Designing a minibinder against a GIY-YIG domain-containing protein

A tyrosine stands on one of the target's helices, offering a binder both an aromatic face and a hydroxyl. Along the same helix come small alanines, a methionine and an arginine, with phenylalanines on another helix nearby. The target is a GIY-YIG domain-containing protein from Bacillaceae, and the binder is a 68-residue minibinder that meets it with two helices.

Target sequence: MELKAFNEFLYLHKILPFKENEKWKKITTEYKFKTREELKVHNKEIGRKLKEFGFNKGLYIYVNSKSEILYIGKGVNKGKGILERIKSYSEKACIEDYVPKRKRHENLMNLFRTNFGEISIFVYNIENEYEAIAIEAMLTRVLDPLYVDKYLQNNF

Starting binder: GLERQRRRIKRQIRPTLRRVVRLSDETVAALKAGDRPGAERIYRALQRQIARGKALQEELERVEAAMQ

Predicted complex (target, then binder):
């Protein structure tokens, strides 16, 4: 009942439901250990899909084959949009000898590796950083992904 | 001068970002409490802070260009 009320509010503002439609575009891929060459092919295909969708700024939601929401993030920074973020996560997940430099990188690596297999990445175009931050925060509270970035954890 | 103006604008950006995150969480909290009118009022306040953030960033860009 409470979740239904949240969906109704966010539906009126066209943020939910998140599913493949005119706003949410879906990329299906596979996370498993890969060579650097295999990763290059993997990333080129994702880049092709994003180019076809026509945007590289906004939000992304990672979902595993069990329909569990793994991670919600944004790519709106100068020089680092959605594709750059996804490529970074694919490297962390798929390159077996990847060495994380930060605890956050290690946490994301472990998240994706414990969820190897089919991965769906839903992307939503938002060009403005402040709007992306707001919607990321709201979606995180509504959808409750398995991993939540630290700056979103401490607000309540 | 322009340098003082730039610093003043930059000091306002981070608090504005913090308010955006806080108001986003408060909007969801009001919805969880069943207070739809409250959630809508908080969401409108959130929208004003988003607009403020956009304006601050645009003003910063103008000031920095003028300093070139």
């Amino acid at each position: 009942m409470e979740l239904k009320a949240f969906n109704e509010f966010l539906y009126l503002h066209k943020i939910l439901p998140f599913k493949e439609n005119e706003k949410w575009k879906k990329i299906t891929t596979e996370y498993k250990f890969k060579t650097r060459e295999e990763l290059k092919v993997h990333n080129k295909e994702i880049g092709r899909k994003l180019k076809e969708f026509g945007f590289n700024k906004g939000l992304y939601i990672y979902v595993n084959s069990k329909s569990e929401i793994l991670y919600i993030g944004k790519g709106v920074n100068k020089g680092k949009g959605i594709l750059e973020r996804i490529k970074s996560y694919s490297e962390k997940a798929c390159i077996e000898d990847y060495v994380p430099k930060r605890k956050r990188h290690e946490n994301l690596m472990n998240l994706f590796r414990t969820n190897f297999g089919e991965i769906s990445i839903f992307v939503y175009n938002i060009e403005n950083e402040y709007e992306a931050i707001a919607i990321e925060a709201m979606l995180t509270r509504v959808l409750d992904p398995l991993y939540v970035d630290k700056y979103l954890q401490n607000n309540f | 001068g322009l340098e003082r103006q730039r610093r003043r604008i930059k000091r306002q950006i981070r608090p504005t970002l913090r308010r955006v995150v806080r108001l986003s969480d408060e909007t969801v909290a009001a919805l969880k409490a069943g207070d739809r009118p409250g959630a809508e009022r908080i969401y409108r306040a959130l929208q004003r802070q988003i607009a403020r953030g956009k304006a601050l960033q645009e003003e910063l860009e103008r000031v920095e260009a003028a300093m070139q």

Every complex here is a computer model, and every outcome is predicted from it rather than measured. Each round makes one or more replacements in the running best, initially the starting binder, and compares the variant with it.

Round 1. How does V20I alter the interaction between binder and target? Prediction: The interaction is greatly enhanced. On the binder's first helix, Val20 rests only against the target's Ala134. Isoleucine keeps that contact and reaches Tyr130 and Ile133 too, while the binder's Ile13 also settles against Tyr130. One extra carbon probably fills out this hydrophobic patch. V20I is carried forward.

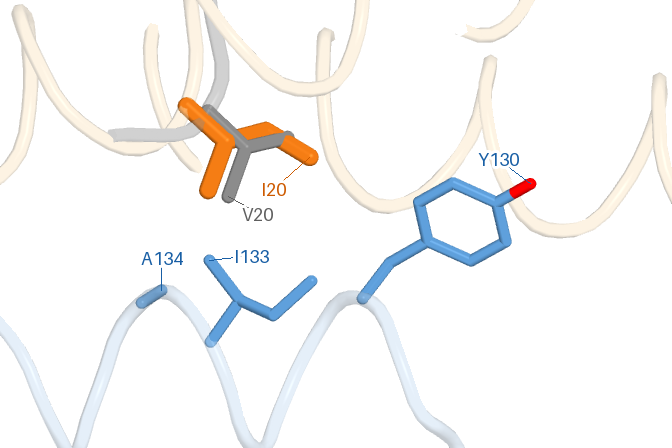
V20I beside the target's Tyr130, Ile133 and Ala134, with the old side chain gray, the new one orange and target residues blue. In every panel, a dashed line is a polar contact in that particular model; only those that persist from model to model count as bonds in the text.

Round 2. Does K32E improve binding, or is it a liability? Prediction: It is a liability. Lys32, on the first helix, lies against the target's Leu3 and hydrogen bonds to the backbone of Arg141. Glutamate trades both for a salt bridge with Arg141. It cannot donate a hydrogen bond as lysine does, and the charge pair apparently fails to repay the loss. Lys32 stays.

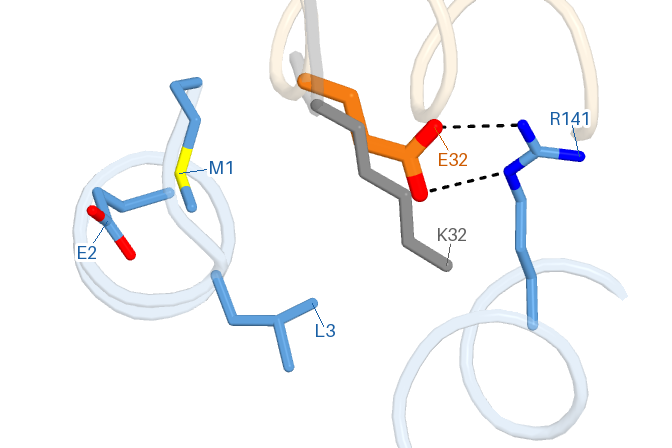
K32E with the target's Met1, Glu2, Leu3 and Arg141.

Round 3. Would the L31M, Y43F, K54L variant bind less well than the running best? Prediction: Yes, less well. On the first helix, Leu31 nestles against the target's Phe6 and Phe9, whereas methionine finds no lasting contact. On the second, Phe43 keeps the target's Phe9 but exchanges His13 and Met138 for Ala5 and Phe6, and Leu54 only grazes Asn128, where lysine packed. The binder's Gly53 gains a backbone hydrogen bond to the target's Tyr130 as Ile13 loses touch with it. No single replacement can be blamed, and none is kept.

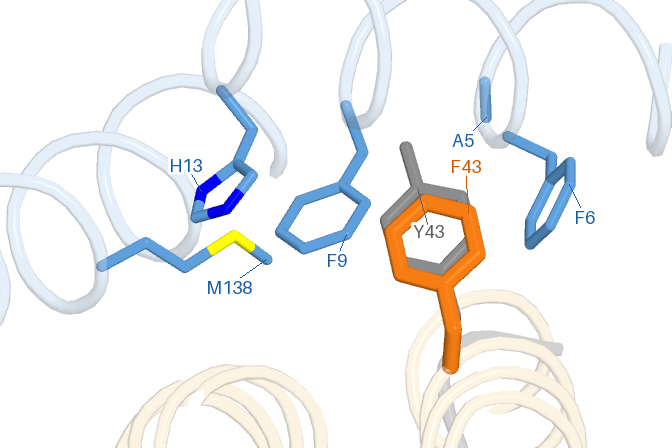
Y43F with the target's Ala5, Phe6, Phe9, His13 and Met138.

Round 4. Do E40K, Y43T and K54E together hurt or help binding? Prediction: They hurt badly. All lie on the second helix, where Glu40 touches the target's Phe9, Tyr43 covers Phe9, His13 and Met138, and Lys54 meets Asn128. The variant has no reliable modelled pose. Losing a large ring could matter, as could placing a negative charge near the target's Glu131, but the causes cannot be separated. The set is dropped.

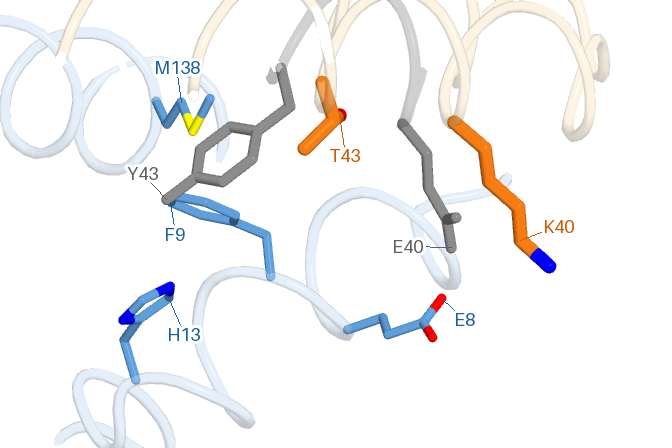
Y43T and E40K with the target's Glu8, Phe9, His13 and Met138.

Round 5. Is the I20M variant a stronger or weaker binder than the running best? Prediction: Much weaker. Ile20 fits against the target's Tyr130, Ile133 and Ala134, but with methionine the model finds no convincing placement. Since valine and isoleucine both give a bound complex, this spot seems to need a compact, branched shape as well as hydrophobicity. Ile20 stays.

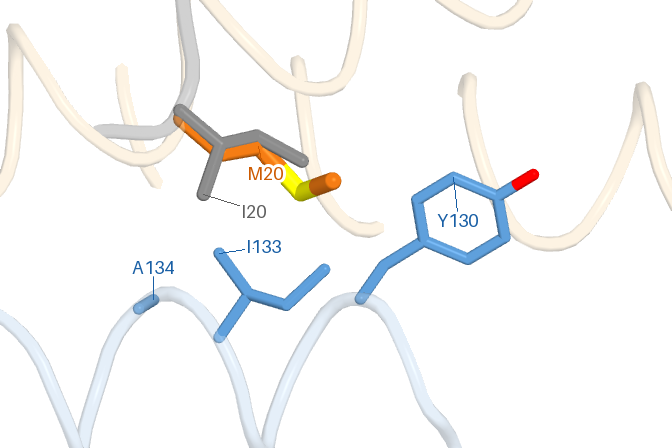
I20M, overlaid on the earlier design's pose, with the target's Tyr130, Ile133 and Ala134.

Round 6. What impact does I20R have on the bound state? Prediction: The bound state is severely destabilised. Again no trustworthy pose emerges. Arginine is long and flexible like methionine, and it would also bring a charge into the nonpolar patch that isoleucine covers, which probably compounds a poor fit. The replacement is discarded.

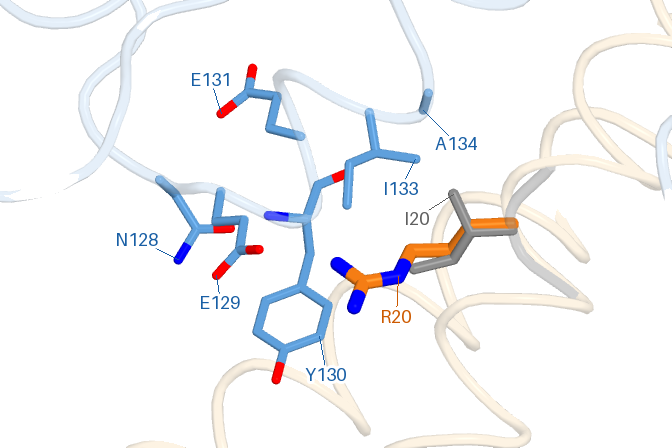
I20R, overlaid on the earlier design's pose, with the target's Asn128, Glu129, Tyr130, Glu131, Ile133 and Ala134.

Round 7. How does G53A alter the interaction? Prediction: The interaction is diminished. Gly53, on the second helix, just brushes the target's Tyr130. Alanine packs against that ring, and the binder's Gln57 gains packing and a hydrogen bond there too. However, the binder's Ile13 loses Tyr130 and its Leu31 loses the target's Phe6. The added methyl may nudge the whole binder out of position. Gly53 stays.

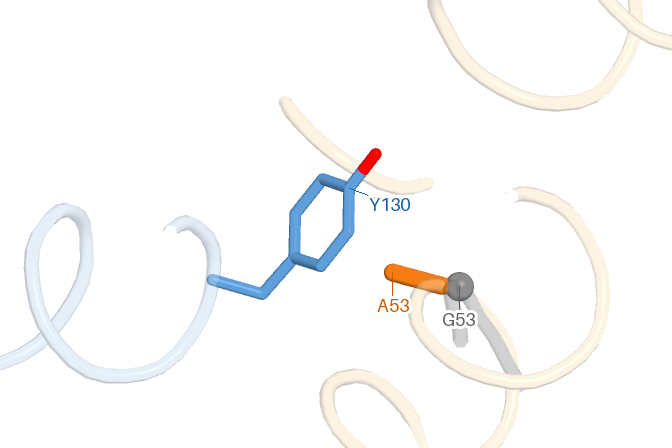
G53A beside the target's Tyr130.

Round 8. Does V28T improve binding, or is it a liability? Prediction: It is a serious liability. Val28, on the first helix, sits among the target's Phe6, Met138, Arg141 and Val142. Threonine retains only Arg141, and the binder's Ile50 loses the target's Tyr130. The two side chains are nearly the same shape, so the likely cost is a hydroxyl in an oily pocket. Val28 stays.

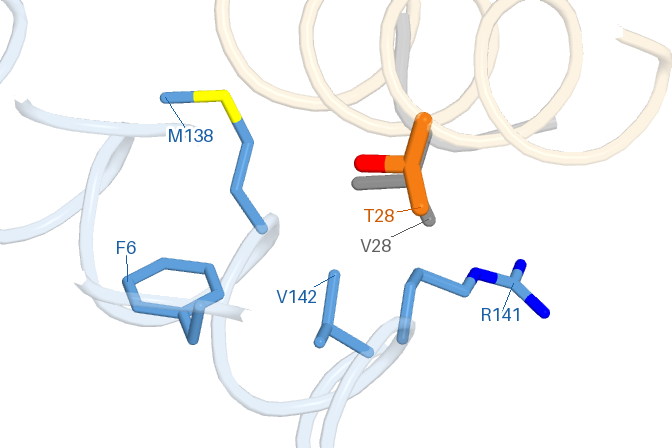
V28T with the target's Phe6, Met138, Arg141 and Val142.

Round 9. Would the I13M, V28W, Y43A variant bind less well than the running best? Prediction: Yes, far less well. The replacements disturb the binder's Ile13 against the target's Tyr130, Val28 in its pocket, and Tyr43 over the target's Phe9, His13 and Met138. No dependable pose results. Tryptophan may overfill the pocket while alanine leaves a gap, though neither is tested alone. None is kept.

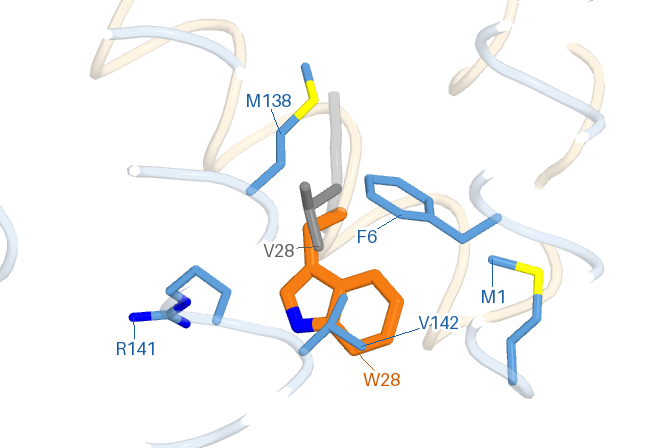
V28W with the target's Met1, Phe6, Met138, Arg141 and Val142.

Round 10. Do V21L, I50Y and G53M together hurt or help binding? Prediction: They hurt a great deal. In the running best, Val21 touches the target's Asn155, Ile50 on the second helix lies against Tyr130, Glu131 and Ala134, and Gly53 skims Tyr130. The model cannot place the variant with confidence. Every replacement adds bulk, so crowding is plausible, but its source is unresolved. The set is dropped.

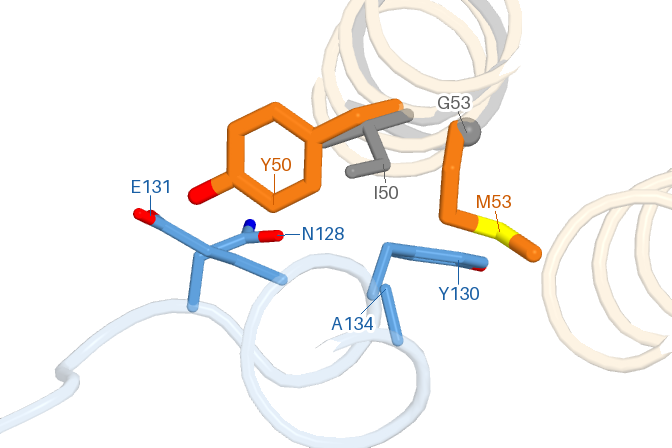
I50Y and G53M, overlaid on the earlier design's pose, with the target's Asn128, Tyr130, Glu131 and Ala134.

Round 11. Is the L46M variant a stronger or weaker binder? Prediction: Much weaker. On the second helix, leucine and methionine both contact the target's Ala134 and Met138. The variant even adds hydrogen bonds, from the binder's Ser24 to the target's Met138 backbone and from its Glu40 to the target's His13. The contacts do not explain this result. Leu46 stays.

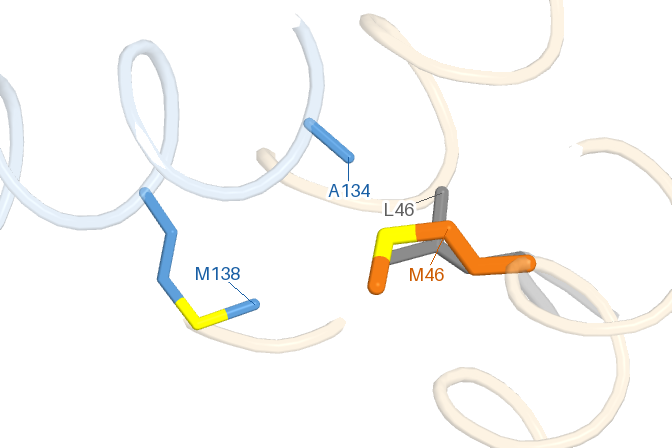
L46M with the target's Ala134 and Met138.

Round 12. What impact does T27F have on the bound state? Prediction: The bound state is strongly destabilised. Thr27, on the first helix, touches the target's Phe9 and Met138, while phenylalanine keeps only Met138. The binder's Leu31 also loses Phe9, and its Tyr43 loses the target's His13 and Met138. The ring appears to push its neighbours away from their partners. Thr27 stays.

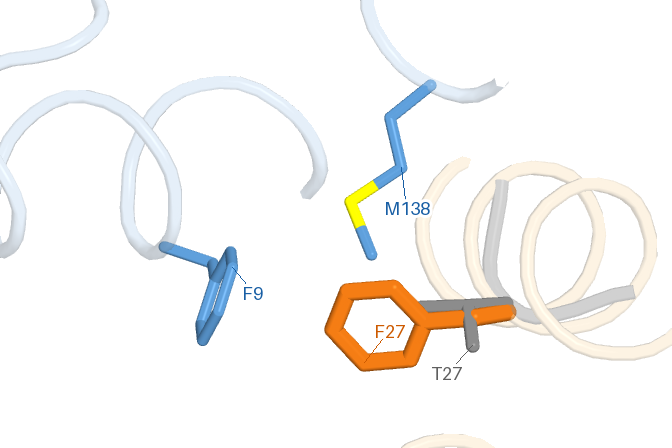
T27F with the target's Phe9 and Met138.

Round 13. How does I50F alter the interaction? Prediction: The interaction is sharply diminished. Isoleucine's fit against the target's Tyr130, Glu131 and Ala134 gives way to a complex with no credible pose. This single replacement suggests that an aromatic ring is too bulky here, consistent with the tyrosine variant in round 10. Ile50 stays.

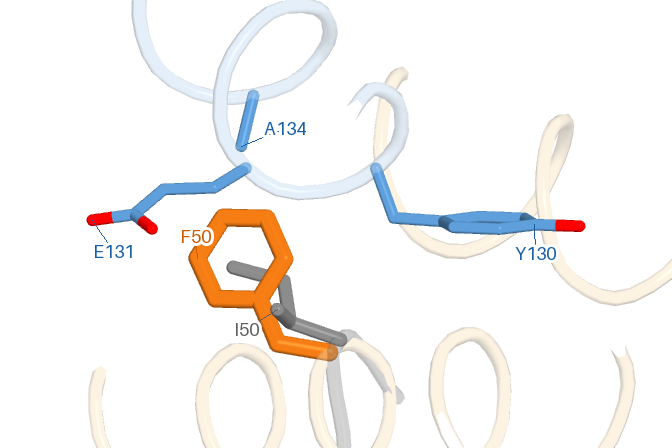
I50F, overlaid on the earlier design's pose, with the target's Tyr130, Glu131 and Ala134.

Round 14. Does combining V21T, R22L and I50V improve binding, or is it a liability? Prediction: It is a liability. Thr21 gives up valine's contact with the target's Asn155 and merely grazes Ile133. Position 22 has no persistent target contact as either arginine or leucine. Val50 holds the target's Tyr130 and Glu131 but no longer reaches Ala134. Thinner packing may be responsible, though no replacement is isolated. None is kept.

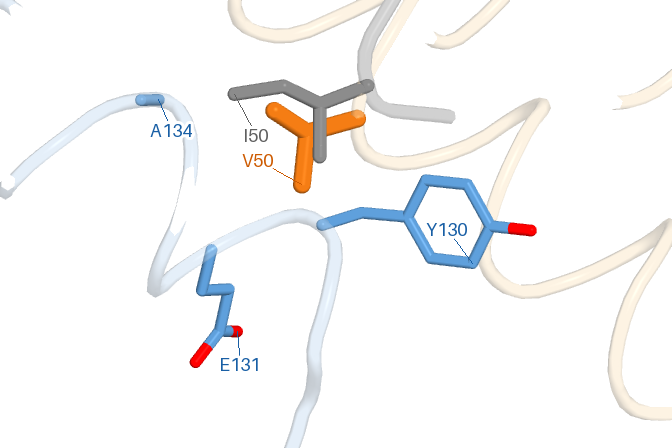
I50V with the target's Tyr130, Glu131 and Ala134.

Round 15. Would the S24A, Y43F, Q57N variant bind less well than the running best? Prediction: No, it would bind better. On the first helix, Ser24 packs against the target's Ala134 and hydrogen bonds to its backbone, whereas alanine lightly touches Ala134, Ala137 and Met138. Phe43 keeps the target's Phe9 but lets go of His13 and Met138. On the second helix, Asn57 packs against and hydrogen bonds to the target's Tyr130, which glutamine only brushed. The binder's Val21 and Lys54 also gain the target's Leu152 and Glu131, respectively. The credit belongs to the set, especially as Y43F was also part of the setback in round 3. All three are carried forward.

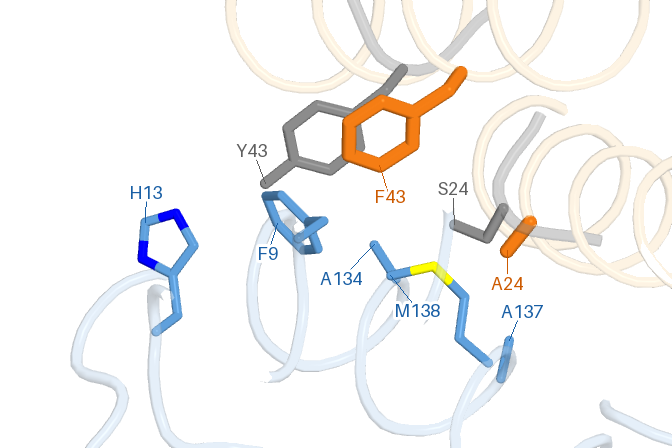
Y43F and S24A with the target's Phe9, His13, Ala134, Ala137 and Met138.

Round 16. Does D25Q hurt or help binding? Prediction: It helps. Asp25, on the first helix, rests against the target's Arg141. Glutamine keeps that contact, hydrogen bonds to Arg141 and to the backbone of Leu152, and packs against Phe156. The binder's Thr27 also regains the target's Met138. A longer side chain whose amide both donates and accepts hydrogen bonds seems to suit this spot better than a short acid. D25Q is carried forward.

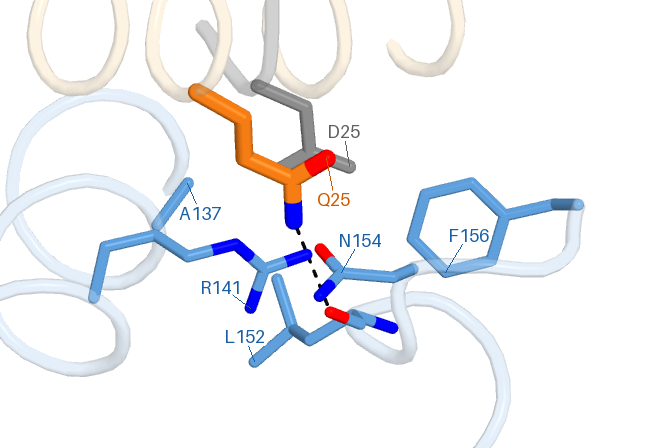
D25Q with the target's Ala137, Arg141, Leu152, Asn154 and Phe156.

Round 17. Is the T16Y variant a stronger or weaker binder? Prediction: Weaker. At this first-helix position, threonine and tyrosine alike only skim the target's Tyr130. Meanwhile the binder's Val21 loses the target's Ile133, Thr27 loses Met138, and Asn57 loses its hydrogen bond to Tyr130. The larger ring apparently unsettles the fit without adding useful packing. Thr16 stays.

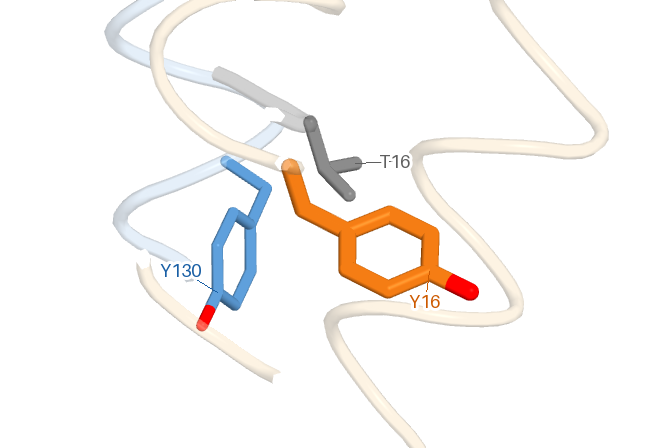
T16Y beside the target's Tyr130.

The best design overall is the one from round 16, carrying V20I, S24A, D25Q, Y43F and Q57N. Its interface is modelled with confidence, and it is predicted to bind far better than the starting binder.

Final binder: GLERQRRRIKRQIRPTLRRIVRLAQETVAALKAGDRPGAERIFRALQRQIARGKALNEELERVEAAMQ

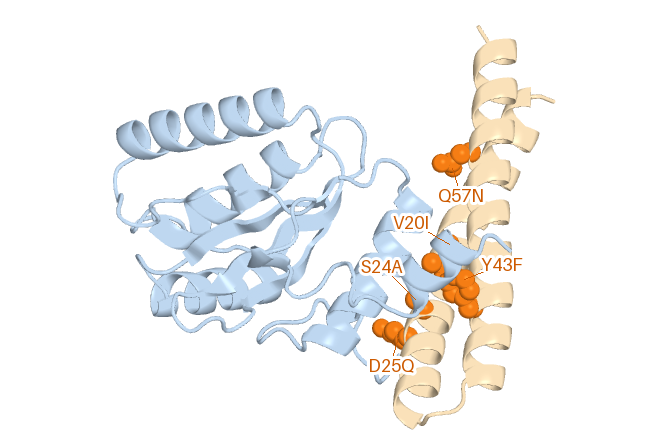
The whole final complex, with the target pale blue, the binder pale orange and side chains that differ from the start as orange spheres.

For this target, the predictions favor a closely fitted hydrophobic centre. The binder's Leu17, Ile20, Val21, Leu46 and Ile50 cover the target's Tyr130, Ile133 and Ala134, with branched side chains preferred where tested, notably isoleucine at 20 and 50. Position 28 suits a small nonpolar valine against the target's Met138, Arg141 and Val142. The best design also has small residues at 24, 27 and 53, and Phe43 against the target's Phe6, Phe9, Leu10 and Met138, although Ala24 and Phe43 are supported only as part of a set.

Around that centre, the predictions favor polar side chains with specific partners: Gln25 for the target's Arg141 and Leu152 backbone, and Lys32 for the Arg141 backbone. The best design also pairs Lys54 with the target's Glu131 and Asn57 with Glu129 and Tyr130. The modelled results argue against aromatic rings at binder positions 16, 27 and 50, methionine at 20 or 46, arginine at 20, a hydroxyl at 28, glutamate at 32 and even an added methyl at 53.